Client: The target is an ImmA/IrrE family metallo-endopeptidase from an Acidobacteriota bacterium.

Target sequence: MALSDPDSIHFDPLPPAGEKWRSFERKAIKLRKFAGLDQSRPLDPYQLAELIRIKVVSLKDLNGLSEESRLHLSGSDNWSGGVTELLPDGTRIVIINDRHSRRRNAVTLMEEICHSILGHKPSIISQTNGRTYDRQIEEEAYSVGAAALVPYQALAEKLAKHETVKSIAGFFGVSVHLIEYRMRVLGLWKYDI

Starting minibinder: MKFSKEEYKKAVFKAMNVLRARYGFSEKTIKAFGEIILQVMGKEYTKEEIKEIIDEWDKKSKQ

Computed backbone of the complex, before any changes:
């Protein structure tokens, strides 16, 4: 309907993309709706984590970490985060790396939230297909998380109103690189709608 | 408290193994995460108890 009227641009909540990307978007829309957000409001992964009983832990918040462990974790930036399975007290724990910026950690946290809510279980990586299975799980977590942070409909509408990538990134509280990623995978890169 | 220290210990070992399997972290990183999980779960563990629990995981992981 919207595409049949050149003077009335309307964007579907789902992108005009393959079923994989539409599925990721559906999951992101459900997650945002659970968080009480419509497509036009920024999602804060830290607030979402609280809603779903995820305890977000960073090195600066810990008083009882051994000196050896603190030196080890703080001396490396080659880890970004990890989420536990459900623990006996009904919570999950996400551990984030203090060496990373708040915006980088927000994306990491969003990925870990998505691993939790999508039921991604660590699998024993098969030598035959291990990397392929691992890649699919990581792609889903990242892609659903990115869609939850930057919904297709809101992104397309803002681009059609000629908002800059920098302004859009500021509005959603994400990096320009994340906005560019969303534009690329959704085919919005060249749209001036 | 609803769960014993032994039940929490088993849960922490599972969480450490899951983190290792999913992320491929080094043993030092996984041990550090185990310390964090024990501290955050609200069980009252001394630093000595935490070290003993982590050492037990380490020995079992090298069978």
């Amino acid at each position: 309907m919207a595409l049949s009227d050149p003077d009335s641009i309307h964007f579907d909540p789902l992108p005009p993309a393959g079923e994989k990307w539409r599925s990721f978007e559906r999951k992101a829309i459900k997650l945002r709706k659970f968080a009480g957000l419509d497509q036009s409001r920024p999602l804060d992964p830290y607030q979402l984590a609280e809603l779903i009983r995820i305890k977000v832990v960073s090195l600066k918040d810990l008083n009882g970490l051994s000196e050896e462990s603190r030196l080890h974790l703080s001396g490396s930036d080659n880890w970004s985060g990890g989420v536990t399975e459900l623990l006996p007290d009904g919570t999950r724990i996400v551990i984030i790396n203090d060496r990373h910026s708040r915006r980088r950690n927000a994306v990491t946290l969003m990925e870990e939230i998505c691993h939790s809510i999508l039921g991604h279980k660590p699998s024993i990586i098969s030598q035959t297909n291990g990397r392929t299975y691992d890649r699919q799980i990581e792609e889903e977590a990242y892609s659903v998380g990115a869609a939850a942070l930057v919904p297709y409909q809101a992104l397309a509408e803002k681009l059609a109103k000629h908002e800059t990538v920098k302004s859009i990134a500021g509005f959603f509280g994400v990096s320009v690189h994340l906005i560019e990623y969303r534009m690329r995978v959704l085919g919005l890169w060249k749209y001036d709608i | 408290m609803k769960f014993s220290k032994e039940e929490y210990k088993k849960a922490v070992f599972k969480a450490m193994n899951v983190l290792r399997a999913r992320y491929g972290f080094s043993e030092k990183t996984i041990k550090a995460f185990g310390e964090i999980i024990l501290q955050v779960m609200g069980k009252e563990y001394t630093k000595e108890e935490i070290k003993e629990i982590i050492d037990e995981w380490d020995k079992k992981s090298k069978q």

Consultant: Every structure and binding outcome here comes from computational prediction, not measurement.

Client: What do the binder replacements K14F, V18F and A32L do?

Consultant: They are predicted to be strongly deleterious. Originally, Lys14 forms a salt bridge with target Glu85, Val18 rests against target Glu85 and Pro122, and Ala32 meets target Ser69 and Leu73. No reliable pose emerges afterward, so lost charge and added bulk are only possible causes.

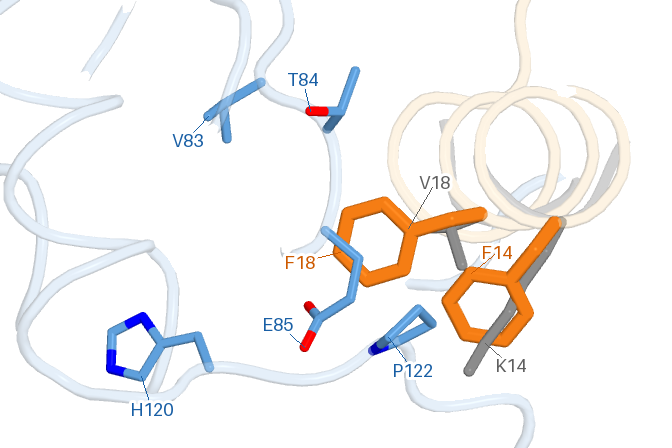
V18F and K14F near target Glu85 and Pro122, with old side chains gray, new ones orange and target residues blue. Dashes in these pictures mark polar contacts in a single prediction; the text follows the consensus of the predictions, so the two can differ.

Client: What about F3L, A15P and Y23F?

Consultant: Predicted binding is reduced. Leu3 keeps its contact with target Pro88, but Pro15 leaves target Thr84 and may distort the first helix. Phe23, lacking tyrosine's hydroxyl, loses the hydrogen bonds to target Glu112 and the Val83 backbone.

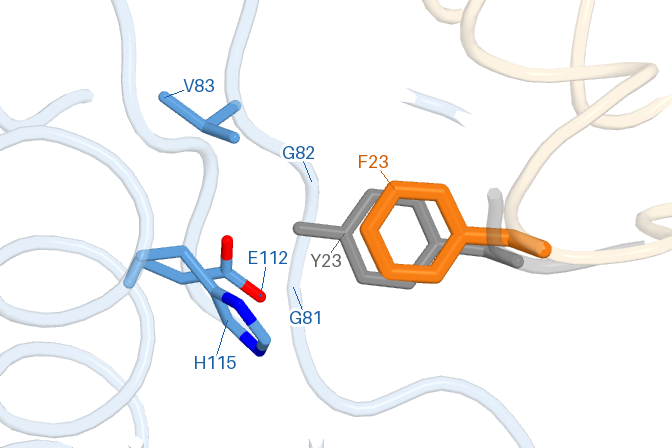
Y23F near target Gly82, Val83 and Glu112.

Client: And V18P, K28R and Q39P?

Consultant: The predicted effect is strongly negative, with no dependable pose. Lys28 originally lies against target His72, and Gln39 hydrogen-bonds to the backbone of target Gly64 and Leu65. A proline inside each binding helix plausibly disrupts the fold.

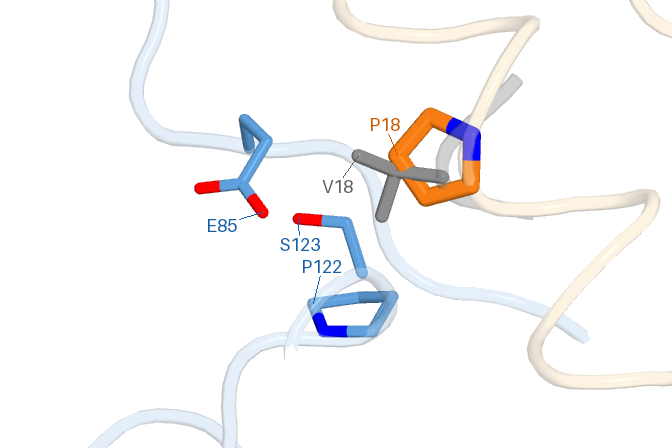
V18P near target Glu85 and Pro122.

Client: How does the trial with R22N, A32Y and Q39S go?

Consultant: It is predicted to weaken binding greatly, leaving no trustworthy pose to inspect. Shorter side chains may miss the target backbone that Arg22 reaches at His120 and Gln39 reaches at Gly64 and Leu65. Tyr32's share is unclear.

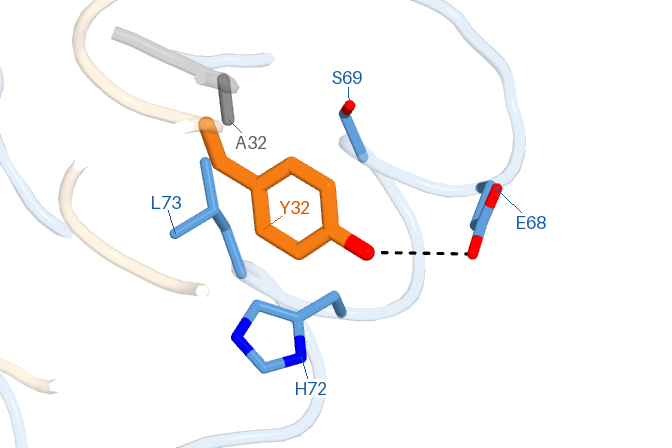
A32Y near target Ser69, His72 and Leu73.

Client: Suppose the replacements are Y23W, I37L and M41Q.

Consultant: That set is predicted to be harmful. Trp23 gives up tyrosine's bonds to target Val83 and Glu112 and lies against target Tyr133 instead. Leu37 keeps target Ile93 but loses Thr84, while Gln41 keeps target Leu87 but loses Pro88.

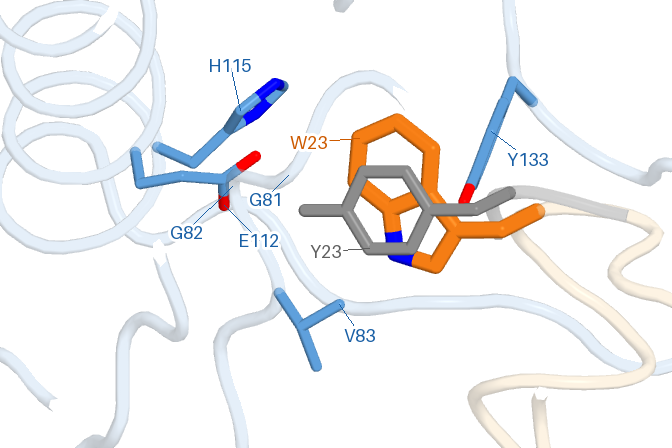
Y23W near target Val83, Glu112 and Tyr133.

Client: What happens with A21S, Y23A and E35R?

Consultant: Predicted binding is reduced. Ser21, like the alanine before it, only grazes the target, and Ala23 loses tyrosine's hydrogen bonds. Arg35 still bonds to target Ser69 but not Ser66, whose backbone probably suits a hydrogen-bond acceptor such as glutamate.

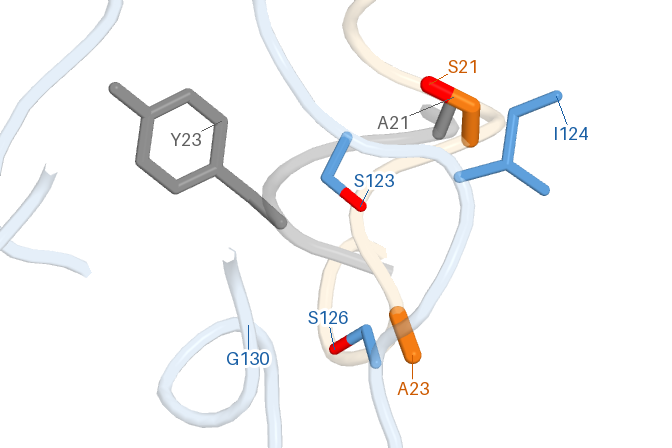
Y23A and A21S near target Ser123 and Ser126, with the old binder laid onto the new pose.

Client: How about A15S, A32H and V40A?

Consultant: These are predicted to be beneficial, and become the running best. Ser15 stays against target Thr84 and adds a hydrogen bond to the Glu85 backbone. His32 extends alanine's contacts to target Glu68 and His72 and hydrogen-bonds to Ser69. Ala40 retains target Val57 and Ile93, while its backbone bonds to Lys55. The new polar contacts may explain the gain, though no replacement is isolated.

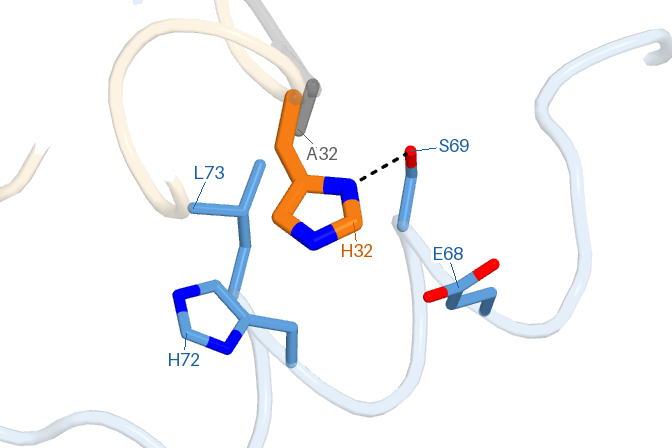
A32H near target Glu68, Ser69, His72 and Leu73.

Client: What comes of Y8F, K14R and L19E?

Consultant: They are predicted to be severely harmful compared with the running best. The contacts hardly explain it: Phe8 adds target Leu87, Arg14 makes a salt bridge with target Glu85, and Glu19 touches target Val83 as well as Gly82. Replacing leucine with a charge against that strand may carry a cost for shedding water.

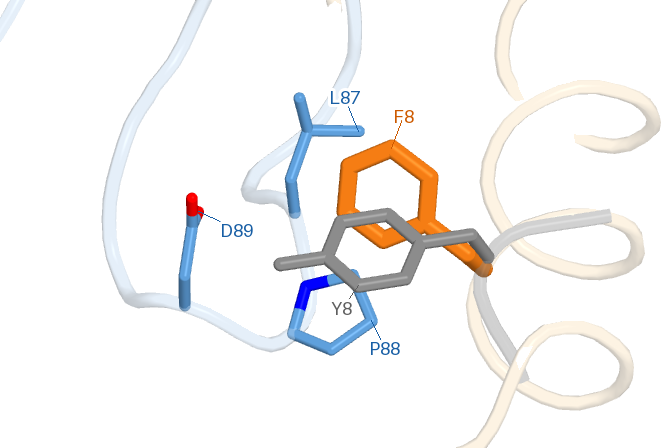
Y8F near target Leu87, Pro88 and Asp89.

Client: And E7A, F25Y and I36V?

Consultant: Predicted binding is improved, and the running best takes on these replacements. Ala7, like glutamate, just brushes target Pro88. Val36 loses target Leu59 and Leu73 but keeps Leu62, Leu65 and Ile95. Tyr25 stays against target Trp79 and adds hydrogen bonds to the Ser80 and Gly81 backbone, so its hydroxyl is a plausible contributor.

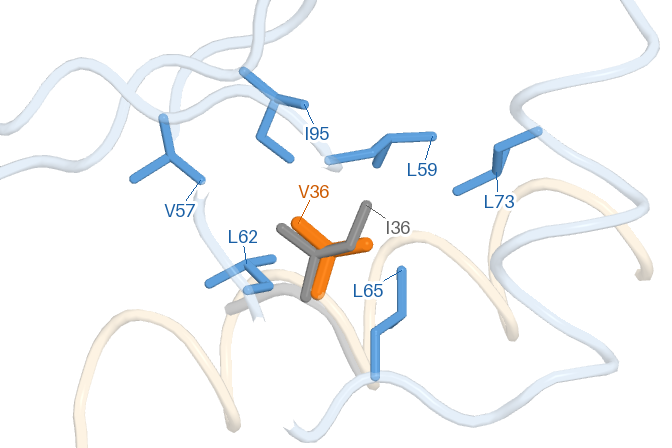
I36V among target Leu59, Leu62, Leu65, Leu73 and Ile95.

Client: What do A11S, S15R and L19H do?

Consultant: The predicted effect is heavily negative, and the pose shifts. Ser11 loses target Leu87, and His19 moves from target Gly82 to Val83. Arg15 gains a salt bridge with target Glu85 but approaches the positive Arg92. Repulsion and crowding may outweigh that bridge.

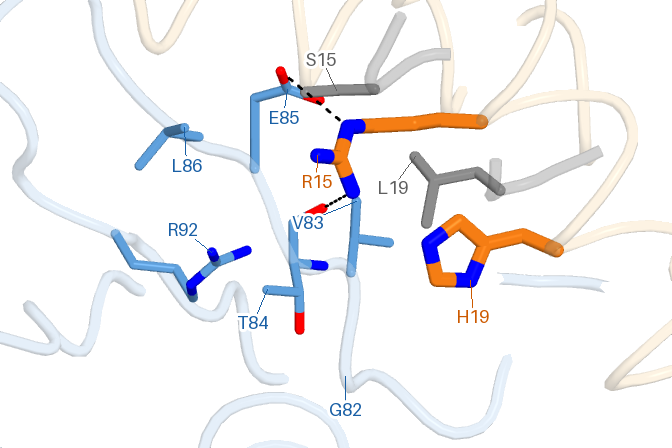
S15R and L19H near target Val83, Glu85 and Arg92.

Client: What about Y8K, K28M and A40H?

Consultant: This trial is predicted to weaken binding. Lys8 has little of tyrosine's contact with target Pro88, while Met28 still meets target His72. His40 touches target Lys55, Val57 and Ile93 but loses alanine's backbone bond to Lys55, perhaps because a larger side chain holds the helix away.

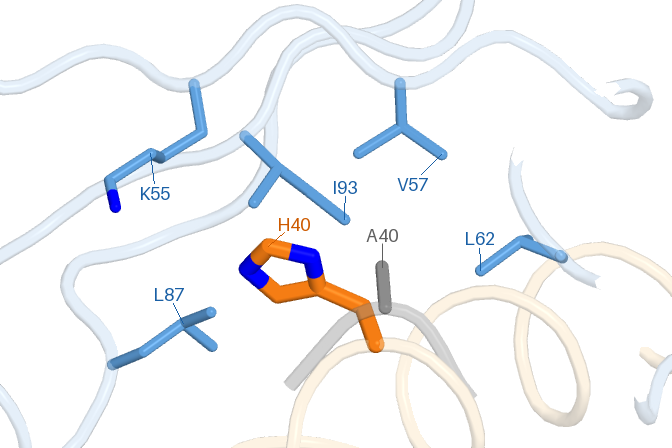
A40H near target Lys55, Val57 and Ile93.

Client: How do H32Y, F33V and E35Y fare?

Consultant: They are predicted to be deleterious. Tyr32 keeps histidine's neighbors, moving its hydrogen bond from target Ser69 to Glu68. Val33 keeps target Trp79 but loses Leu73 and Ile95, probably underfilling that hydrophobic patch. Tyr35 loses glutamate's bonds to target Ser66 and Ser69.

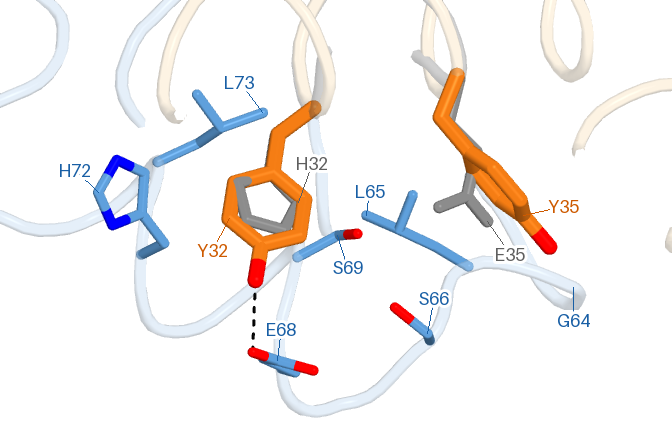
H32Y and E35Y near target Ser66, Glu68 and Ser69.

Client: Suppose we take K14R, M41L and K43V.

Consultant: The predicted effect is positive, making this the running best. Arg14 sits against target Glu85, which lysine only skims. Leu41 meets target Leu87 as methionine does, and position 43 has no lasting contact either way. Binder Arg22 also gains a salt bridge with target Glu138. K14R appears in the earlier, much poorer set with Y8F and L19E too, so its effect depends on, or is outweighed by, the accompanying replacements.

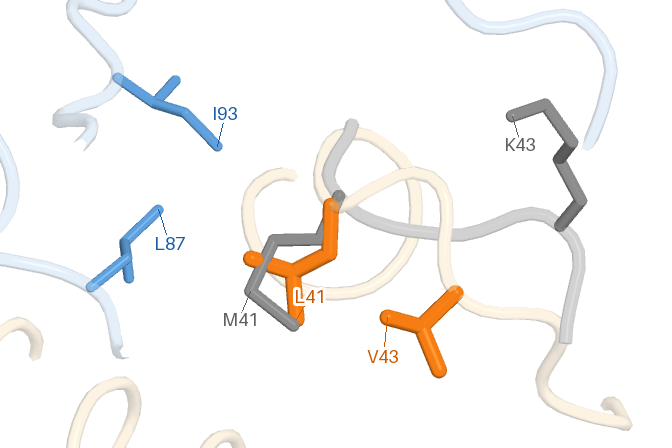
M41L and K43V, with target Leu87 and Ile93.

Client: And H32Q, F33L and Q39A?

Consultant: Predicted binding is reduced. Gln32 loses contact with target Glu68 and bonds to His72 instead of Ser69. Leu33 keeps phenylalanine's partners, though it may fill the space less well. Ala39 loses target Leu62, Leu65 and the bond to the Gly64 backbone.

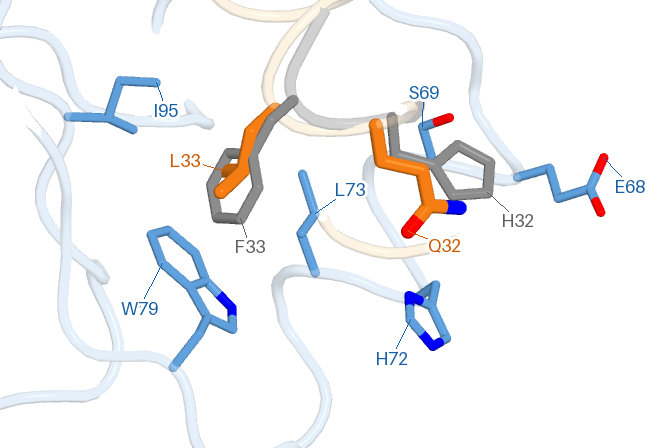
H32Q and F33L near target Ser69, His72, Leu73, Trp79 and Ile95.

Client: What happens with R22E, S26A and E35G?

Consultant: They are predicted to weaken binding sharply. Glu22 keeps only target Pro122, losing His115, the His120 backbone bond and the Glu138 salt bridge; its negative charge probably suits that site poorly. Gly35 loses glutamate's bonds to target Ser66 and Ser69 and may loosen the helix. Position 26 makes no stable contact before or after.

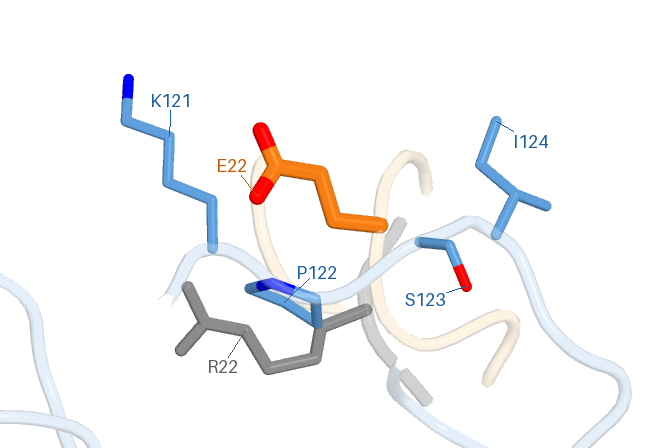
R22E near target Lys121 and Pro122, with the old binder laid onto the new pose.

Client: Which design is best overall?

Consultant: The one carrying E7A, K14R, A15S, F25Y, A32H, I36V, V40A, M41L and K43V. Its predicted binding is greatly improved over the start, and its modelled interface is confident.

Final sequence: MKFSKEAYKKAVFRSMNVLRARYGYSEKTIKHFGEVILQALGVEYTKEEIKEIIDEWDKKSKQ

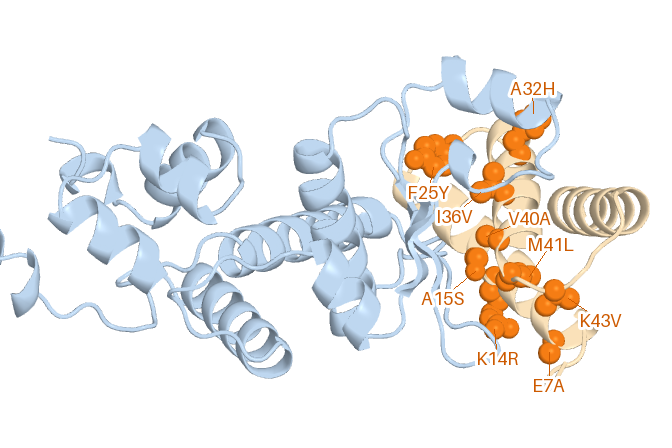
The whole final complex, with the target pale blue, the binder pale orange and side chains that differ from the start as orange spheres.

Client: What does this target want from a binder?

Consultant: The predictions favor two helices with a hydrophobic contact surface edged by hydrogen bonds, although grouped replacements leave each position's role an inference.

On the binder's first helix, they favor small Ser15 beside target Thr84 and Glu85, nonpolar Val18 and Leu19, positive Arg22 reaching target His120 and Glu138, and Tyr23 offering its hydroxyl to target Glu112. In the connecting loop, Tyr25 pairs a ring for target Trp79 with a hydroxyl for the Gly81 backbone.

On the second helix, they favor Phe33, Val36 and Ile37 around target Ile95, small Ala40 by target Val57 and Ile93, and Leu41 on target Leu87. His32, Glu35 and Gln39 supply hydrogen bonds along the target stretch from Gly64 to Ser69.

They disfavor prolines within the helices, large side chains at binder positions 15 and 40, polar ones at 19, a smaller one at 33, and replacing Arg22, Tyr23, Glu35 or Gln39 with residues that cannot keep their bonds.